Client: Which surface of the target does this nanobody cover? The target is a polymerase nucleotidyl transferase domain-containing protein from Planctomycetota.

Target sequence: MATARRICLETVTDPRYEIFLFGSRARGHCDHGSDVDIGIAGPEPLPGGISHLLWLLTESDVPWRCQVVDFALVTDEAFRQHAHEGREIWRAAH

Starting nanobody: EVQLVESGGGVVQPGGSLRLSCVASRITFPLQLMAWYRQTPGNQRDWLATILLFGSTFYADSVKGRFTVSRDNAKNTVYLQMNSLRPEDTALYYCRDLLRNYWGQGTLVTVSS

Computed backbone of the complex, before any changes:
């Protein structure tokens, strides 16, 4: 977990973007096989997309599959609110 | 342009089960965020469930424990297994690509005795 957090913070450096863990791992309802669901939320879609970040996470020593969601692209408010419940903030936007 | 086609709807008695399918075609990239919605007459489409590329799932409280979303990436297909169906589950069911905002045409589910 700490390695995934570090990679995200080092890669998405724009302070306007919040970075957080969501899904079953953030809620404490996961098993050892659960994926790591990482959220990014800022004023617009991340410039260049998430492909570079996803590649860095995939090539790392993180033992779980990581998924990254850019919530600027998510138009559904019900899903956004559900995903935001109980999330673990890695970096707040400012 | 992505095309989504739902199937598997029909008429079922209360307490019954149905499995819906959503087949995607004309795709050039993996389907990252896929979701199921339903709509009753005169109402907005209600979000039911989302599944991420590697199988993480999220459910609205109204269907948690009764509905299960799954996917087969080799077939570009997303499924909704609906168990313990109730008359209030009667609706037009849609799949959606959440990131690209594509919708299917819908498949009708009717739960009646």
């Amino acid at each position: 977990m700490a390695t995934a957090r570090r990679i995200c913070l080092e890669t998405v450096t724009d302070p306007r973007y919040e970075i957080f863990l969501f899904g079953s791992r953030a809620r404490g309802h996961c098993d050892h096989g659960s994926d790591v669901d990482i959220g990014i939320a800022g004023p617009e879609p991340l410039p260049g997309g998430i492909s570079h970040l996803l590649w860095l996470l995939t090539e790392s020593d993180v033992p779980w599959r990581c998924q990254v969601v850019d919530f600027a692209l998510v138009t559904d408010e019900a899903f956004r609110q559900h995903a935001h419940e109980g999330r673990e903030i890695w970096r707040a936007a400012h | 342009e992505v095309q989504l086609v739902e199937s598997g709807g029909g008429v079922v008695q209360p307490g019954g089960s149905l499995r819906l399918s959503c087949v995607a075609s004309r795709i050039t990239f993996p389907l990252q965020l896929m979701a199921w919605y339903r709509q009753t007459p005169g109402n907005q489409r209600d979000w039911l469930a989302t599944i991420l590329l590697f199988g993480s799932t999220f459910y609205a409280d109204s269907v948690k424990g009764r509905f299960t979303v799954s996917r087969d990436n080799a077939k570009n297909t997303v499924y909704l297994q609906m168990n313990s169906l109730r008359p209030e589950d009667t609706a037009l069911y849609y799949c959606r690509d959440l990131l690209r905002n594509y919708w299917g045409q819908g498949t009708l589910v009717t739960v009646s005795s």

Consultant: It covers the target's strand residues D37, Q67 and V69, a helix bearing F79 and H82, and nearby loops carrying F22 and D76. The binder's CDR2 loop reaches from the strands to the helix, while CDR3 lies against target L73 to F79. All structures and binding changes here are computational predictions, not observations. Numbering is sequential along each chain, with no antibody scheme.

Client: Call the best design so far the reference. What happens to the starting binder with S56K, F58I and N101F?

Consultant: The modelled interaction gets much weaker, with no reliable placement on the target. In the reference, binder S56 hydrogen-bonds to target D37 and Q67, and binder F58 rests against target F22, G23, F79 and H82. Binder N101 makes no consistent contact. Losing the hydroxyl or the ring could matter, but the substitutions cannot be separated.

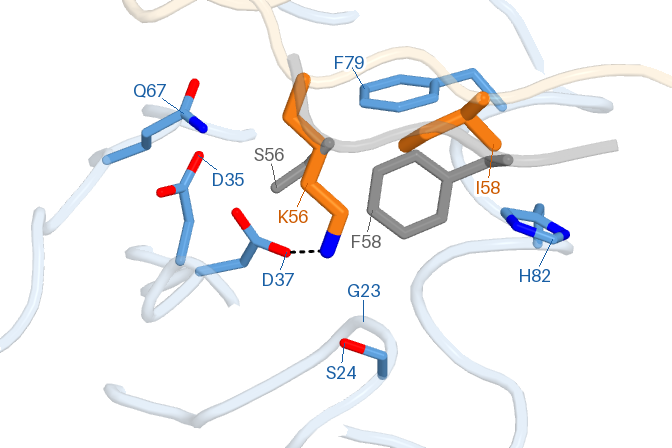
Binder F58I and S56K near target D37, Q67, F79 and H82, with old side chains gray, new ones orange and target residues blue. In every panel, a dashed line is a polar contact in that particular model; some don't hold up in repeat predictions, and the text doesn't count them.

Client: What about F54H, S56L and Y59R?

Consultant: The predicted effect is strongly negative. Binder F54 normally lies against target R65 and Q67, while binder Y59 only grazes target H82. The variant's contacts are uncertain, though leucine cannot supply serine's side-chain hydrogen bonds, which may contribute.

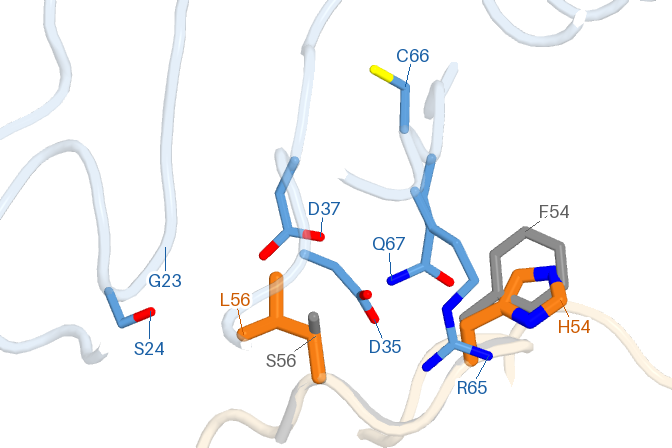
Binder F54H and S56L, overlaid on the reference pose, near target D37, R65 and Q67.

Client: And L33F, F54Y and S56N together?

Consultant: They are expected to reduce affinity sharply, and no dependable complex emerges. Binder L33, in CDR1, touches target V69 in the reference. All three side chains grow, so crowding is plausible, but none can be singled out.

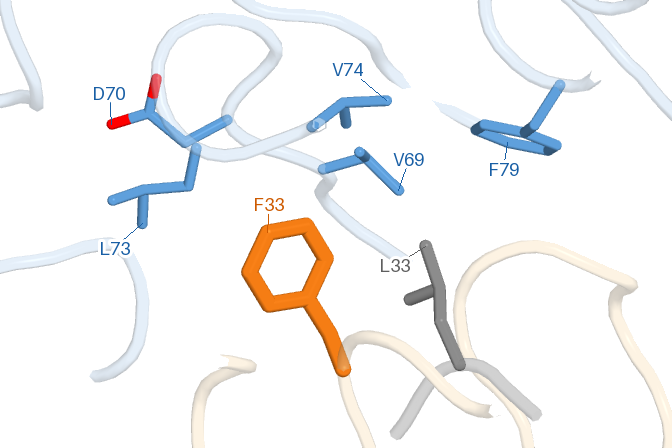
Binder L33F beside target V69, L73 and F79.

Client: What does F54K do alone?

Consultant: It makes the modelled interaction far weaker, leaving the binding geometry unresolved. A flexible, positive side chain replaces the ring lying against target R65, so lost packing and charge repulsion are both reasonable explanations.

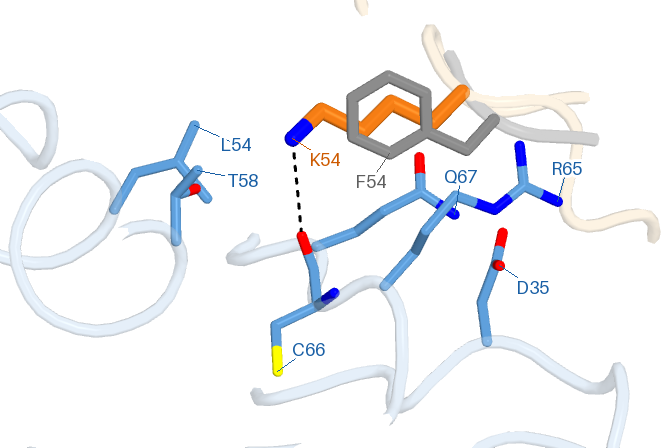
Binder F54K near target D35, R65 and Q67.

Client: How does L52V fare?

Consultant: The predicted effect is negative. The shorter valine still touches target Q67, but the backbone of neighboring binder L53 loses its hydrogen bond to that residue. New contacts elsewhere, with target D35, V74 and T75, apparently do not compensate. Leucine's reach may help seat CDR2 against the strand.

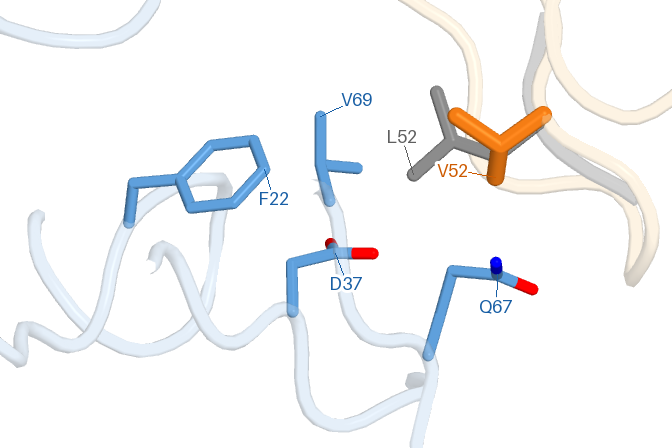
Binder L52V among target F22, D37, Q67 and V69.

Client: What about R96K, in CDR3?

Consultant: Expected affinity drops steeply. Binder R96 forms a hydrogen bond with target T75 and a salt bridge with target D76, whereas the lysine variant cannot be placed with any certainty. Lysine keeps the charge, but arginine's broad guanidinium group is probably better at reaching both partners.

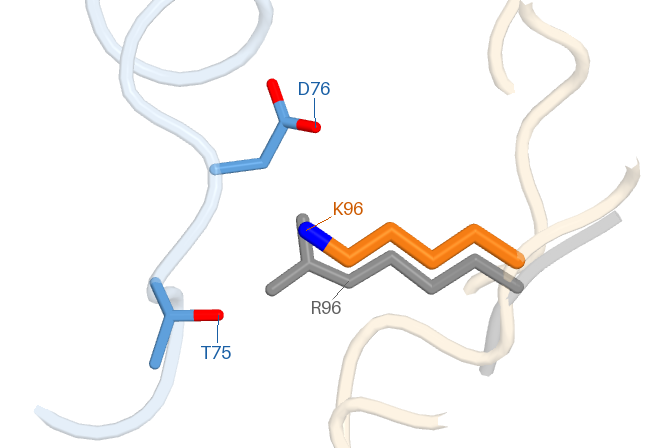
Binder R96K beside target T75 and D76.

Client: What comes of combining L52N, F58Y and L99F?

Consultant: The predicted effect is strongly negative, and the new contacts cannot be read reliably. Asparagine puts a polar group where binder L52 leans on target Q67, and tyrosine adds a hydroxyl to the ring that sits among target F22, F79 and H82. Phenylalanine enlarges the CDR3 side chain touching target L73. Any of these could disturb the fit.

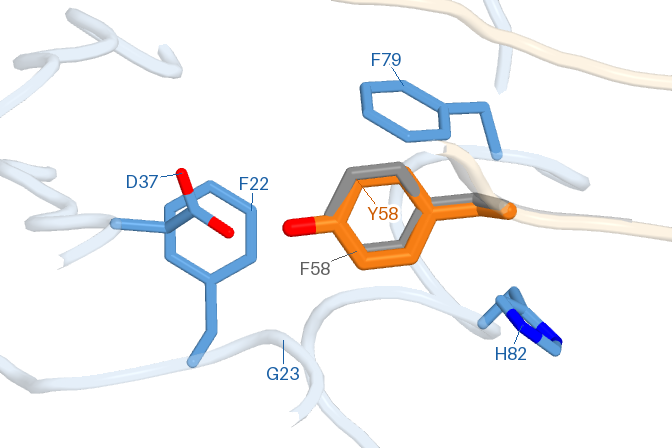
Binder F58Y, overlaid on the reference pose, near target F22, G23, F79 and H82.

Client: And S56A?

Consultant: The modelled interaction becomes much weaker, and the binder's placement is uncertain. Alanine removes just the hydroxyl that bonds to target D37 and Q67. Since it adds no bulk, this suggests that the polar group itself matters.

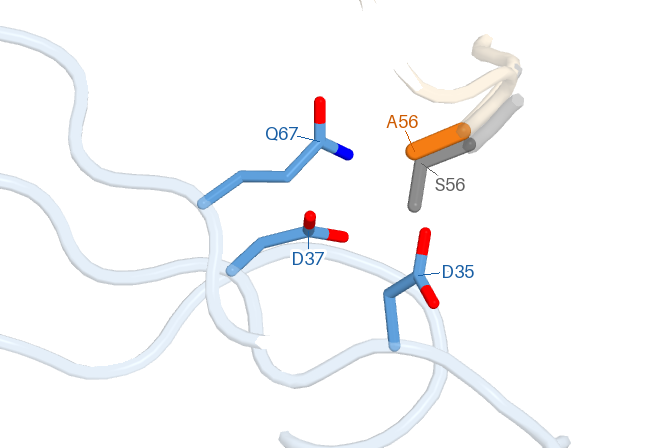
Binder S56A near target D35, D37 and Q67.

Client: What happens with F54W?

Consultant: The modelled interaction gets stronger, and this variant becomes the reference. Tryptophan keeps the packing against target R65 and a backbone hydrogen bond to Q67, while trading packing on Q67 for target D35. Its broader ring may cover this patch better.

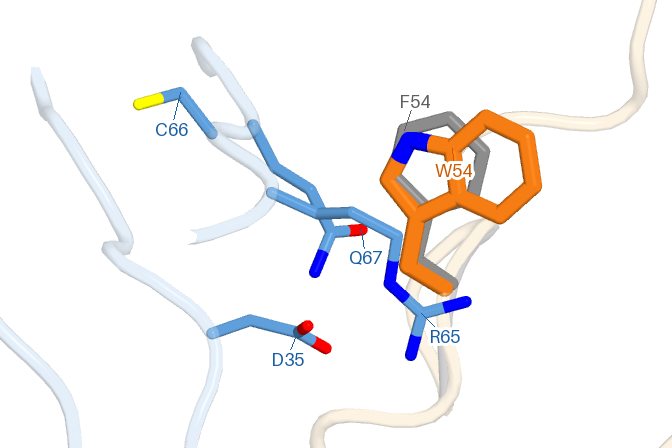
Binder F54W beside target D35, R65, C66 and Q67.

Client: With W54 in the binder, what does R96K do?

Consultant: The predicted effect is again strongly negative. Lysine only brushes target T75, without arginine's hydrogen bond there or its salt bridge to target D76. That supports the inference that charge alone is insufficient.

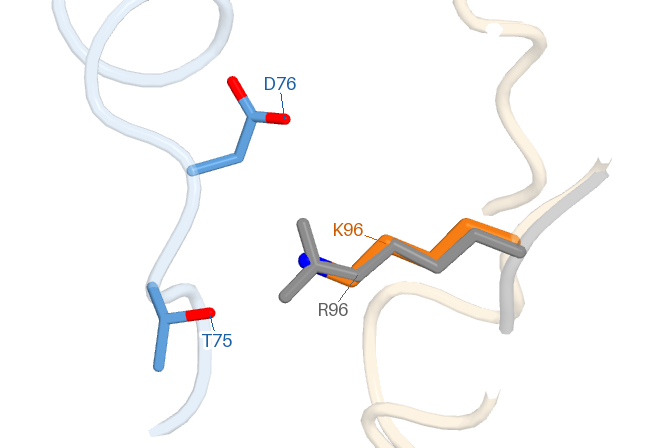
Binder R96K next to target T75 and D76.

Client: How about L53Q?

Consultant: It is expected to reduce affinity. Glutamine keeps this position's backbone hydrogen bond to target Q67, and the differences appear farther away. Binder R96 loses its salt bridge to target D76 and binder L99 comes off target L73, although binder W47 gains contact with D76. The substitution may shift how the whole nanobody sits, at the expense of CDR3.

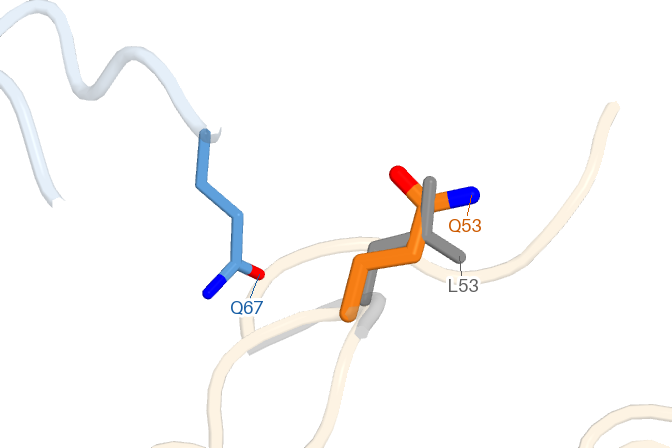
Binder L53Q near target Q67.

Client: What does S56T do?

Consultant: The predicted effect is positive, so the reference now carries both W54 and T56. Threonine retains a hydroxyl and the hydrogen bond to target D37, and it also touches target G23. Elsewhere, binder W47 picks up target D76, while binder L52 loses contact with target Q67. A likely reading is that the extra methyl group fills a little space while preserving the polar contact.

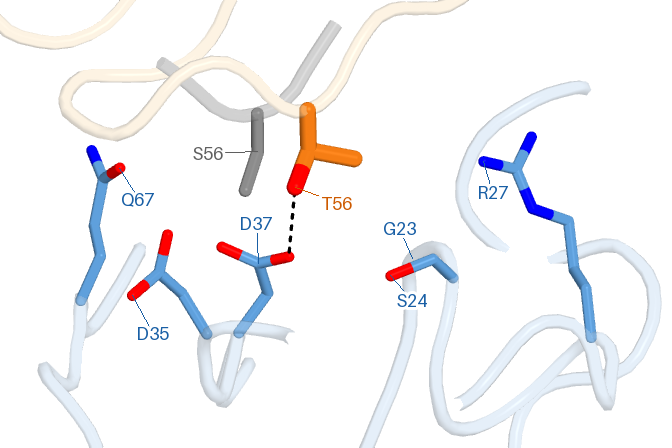
Binder S56T among target G23, D35, D37 and Q67.

Client: And T50H, L53P and Y59F?

Consultant: Together they make the modelled interaction far weaker, with no settled arrangement of the two proteins. In the reference, binder T50 sits against target F79, the backbone of binder L53 bonds to target Q67, and binder Y59 hardly reaches target H82. Histidine could crowd F79, and proline restricts the backbone and removes its amide hydrogen, but the individual effects are unknown.

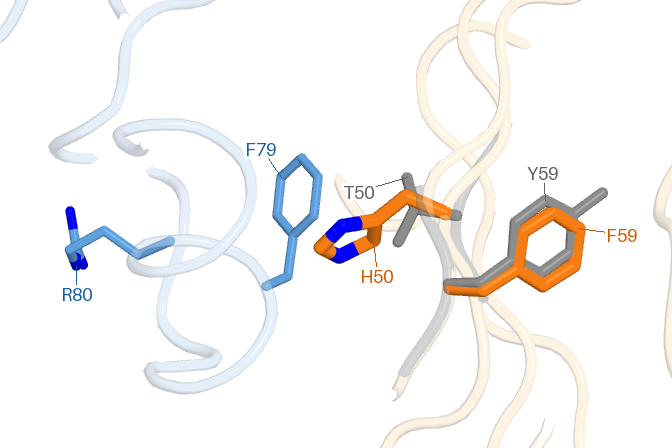
Binder T50H and Y59F, overlaid on the reference pose, near target F79 and R80.

Client: What about L53F by itself?

Consultant: The modelled interaction gets weaker. Phenylalanine makes the same backbone hydrogen bond to target Q67 as leucine, and nothing changes elsewhere in the interface, so the contacts do not explain this result.

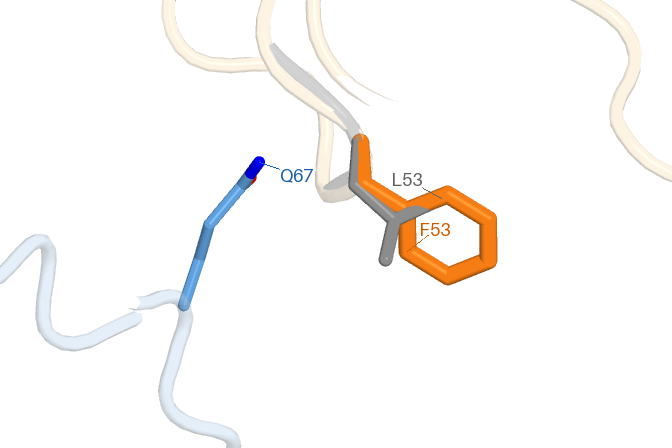
Binder L53F near target Q67.

Client: How does the variant with L33I, L53M and L98W fare?

Consultant: Expected affinity falls sharply, and the complex is too uncertain to interpret. In the reference, binder L33 touches target V69 and F79, binder L98 also meets F79, and binder L53 bonds to target Q67 through its backbone. All three replacements are hydrophobic, which points toward shape as the problem. Tryptophan may be too large beside F79, though the other substitutions could contribute as well.

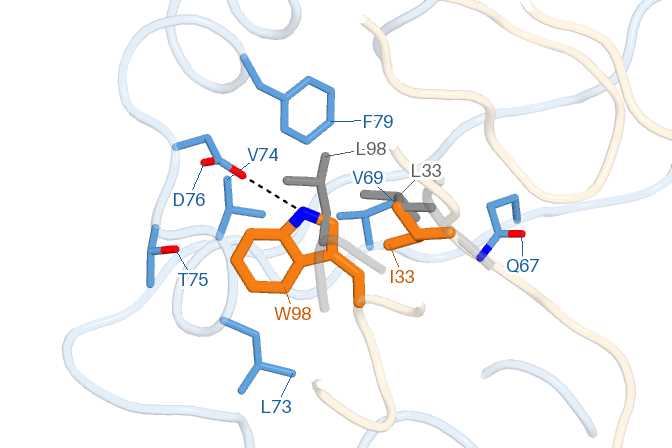
Binder L98W and L33I near target V69, V74, D76 and F79.

Client: What about L33V, L53F and W54L?

Consultant: This combination is expected to enhance affinity, and all three substitutions enter the reference. Binder V33 keeps the contacts with target V69 and F79, and binder F53 keeps the backbone bond to target Q67. Binder L54 still covers target D35 and R65, and it exchanges tryptophan's hydrogen bond to the backbone of target C66 for packing and a backbone bond with Q67. Binder L52 regains Q67 and binder L98 reaches target V74, while binder F58 loses target H82.

Because L53F alone is unfavorable, either the other substitutions outweigh it or phenylalanine fits better beside smaller side chains. No single substitution can take the credit.

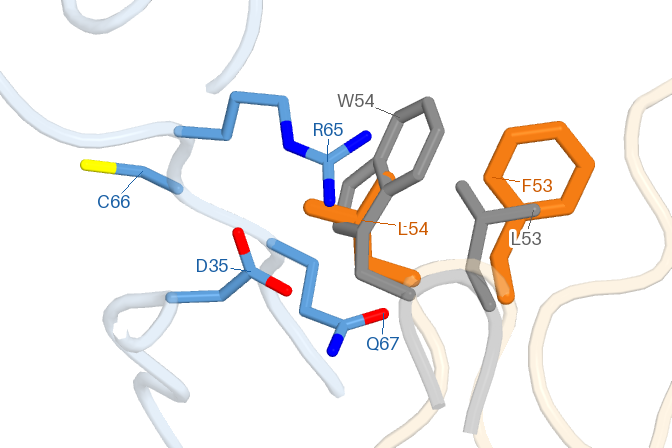
Binder W54L and L53F beside target D35, R65, C66 and Q67.

Client: And T56N?

Consultant: The predicted effect is strongly negative. Asparagine touches and hydrogen-bonds to target D37, just as threonine does. However, binder V33 loses target V69 and F79, and binder F58 loses target R27. The longer side chain may keep its own bond only by displacing the surrounding interface.

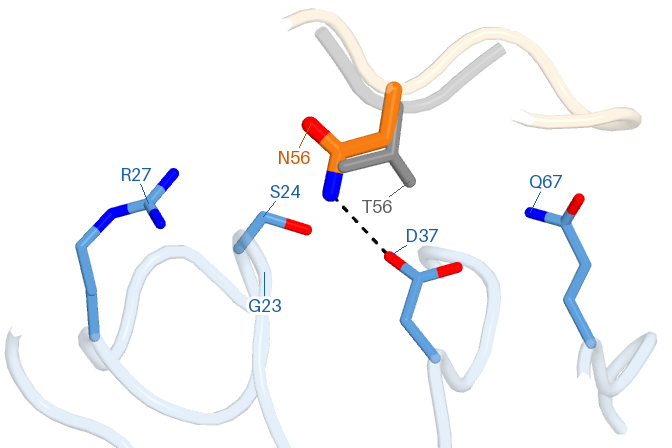
Binder T56N near target G23, R27, D37 and Q67.

Client: Which design comes out best overall?

Consultant: It is the one carrying L33V, L53F, F54L and S56T relative to the start. Its modelled interaction is far stronger than the starting binder's, and its interface is predicted with confidence.

Final nanobody: EVQLVESGGGVVQPGGSLRLSCVASRITFPLQVMAWYRQTPGNQRDWLATILFLGTTFYADSVKGRFTVSRDNAKNTVYLQMNSLRPEDTALYYCRDLLRNYWGQGTLVTVSS

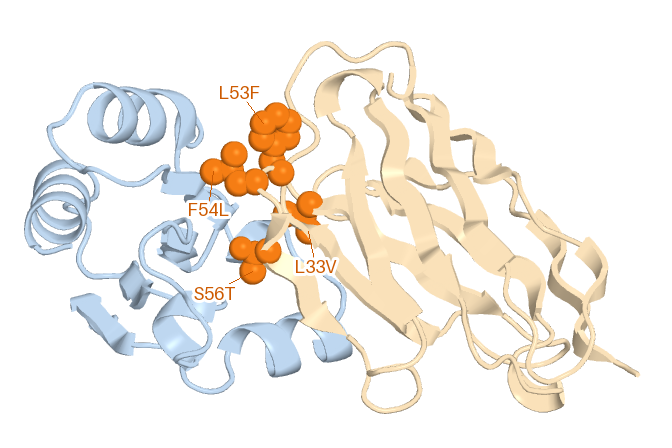
The whole final complex, with the target pale blue, the binder pale orange and side chains that differ from the start as orange spheres.

Client: What does this target want from a binder?

Consultant: The predictions favor a CDR2 fitted closely against target D37 and Q67. Binder position 56 does best with a small hydroxyl-bearing side chain, threonine ahead of serine, while alanine and asparagine both fare badly. Binder positions 53 and 54 hold Q67 through backbone hydrogen bonds, and 54 suits a hydrophobic side chain, such as leucine or tryptophan, lying across target D35 and R65. At binder 52, leucine is preferred to the shorter valine.

They also favor hydrophobic cover around target F79, supplied by binder V33, W47, T50, F58 and L98, though none of these is varied alone. At the neighboring loop, binder Y37 bonds to target D76, and binder 96 favors arginine, which keeps its hydrogen bond to target T75 in the final design even without the salt bridge.

The predictions argue against lysine at binder 54 or 96, glutamine at 53, and losing the hydroxyl at 56. They support phenylalanine at 53 only in the company of V33 and L54, so those three binder residues are best carried together.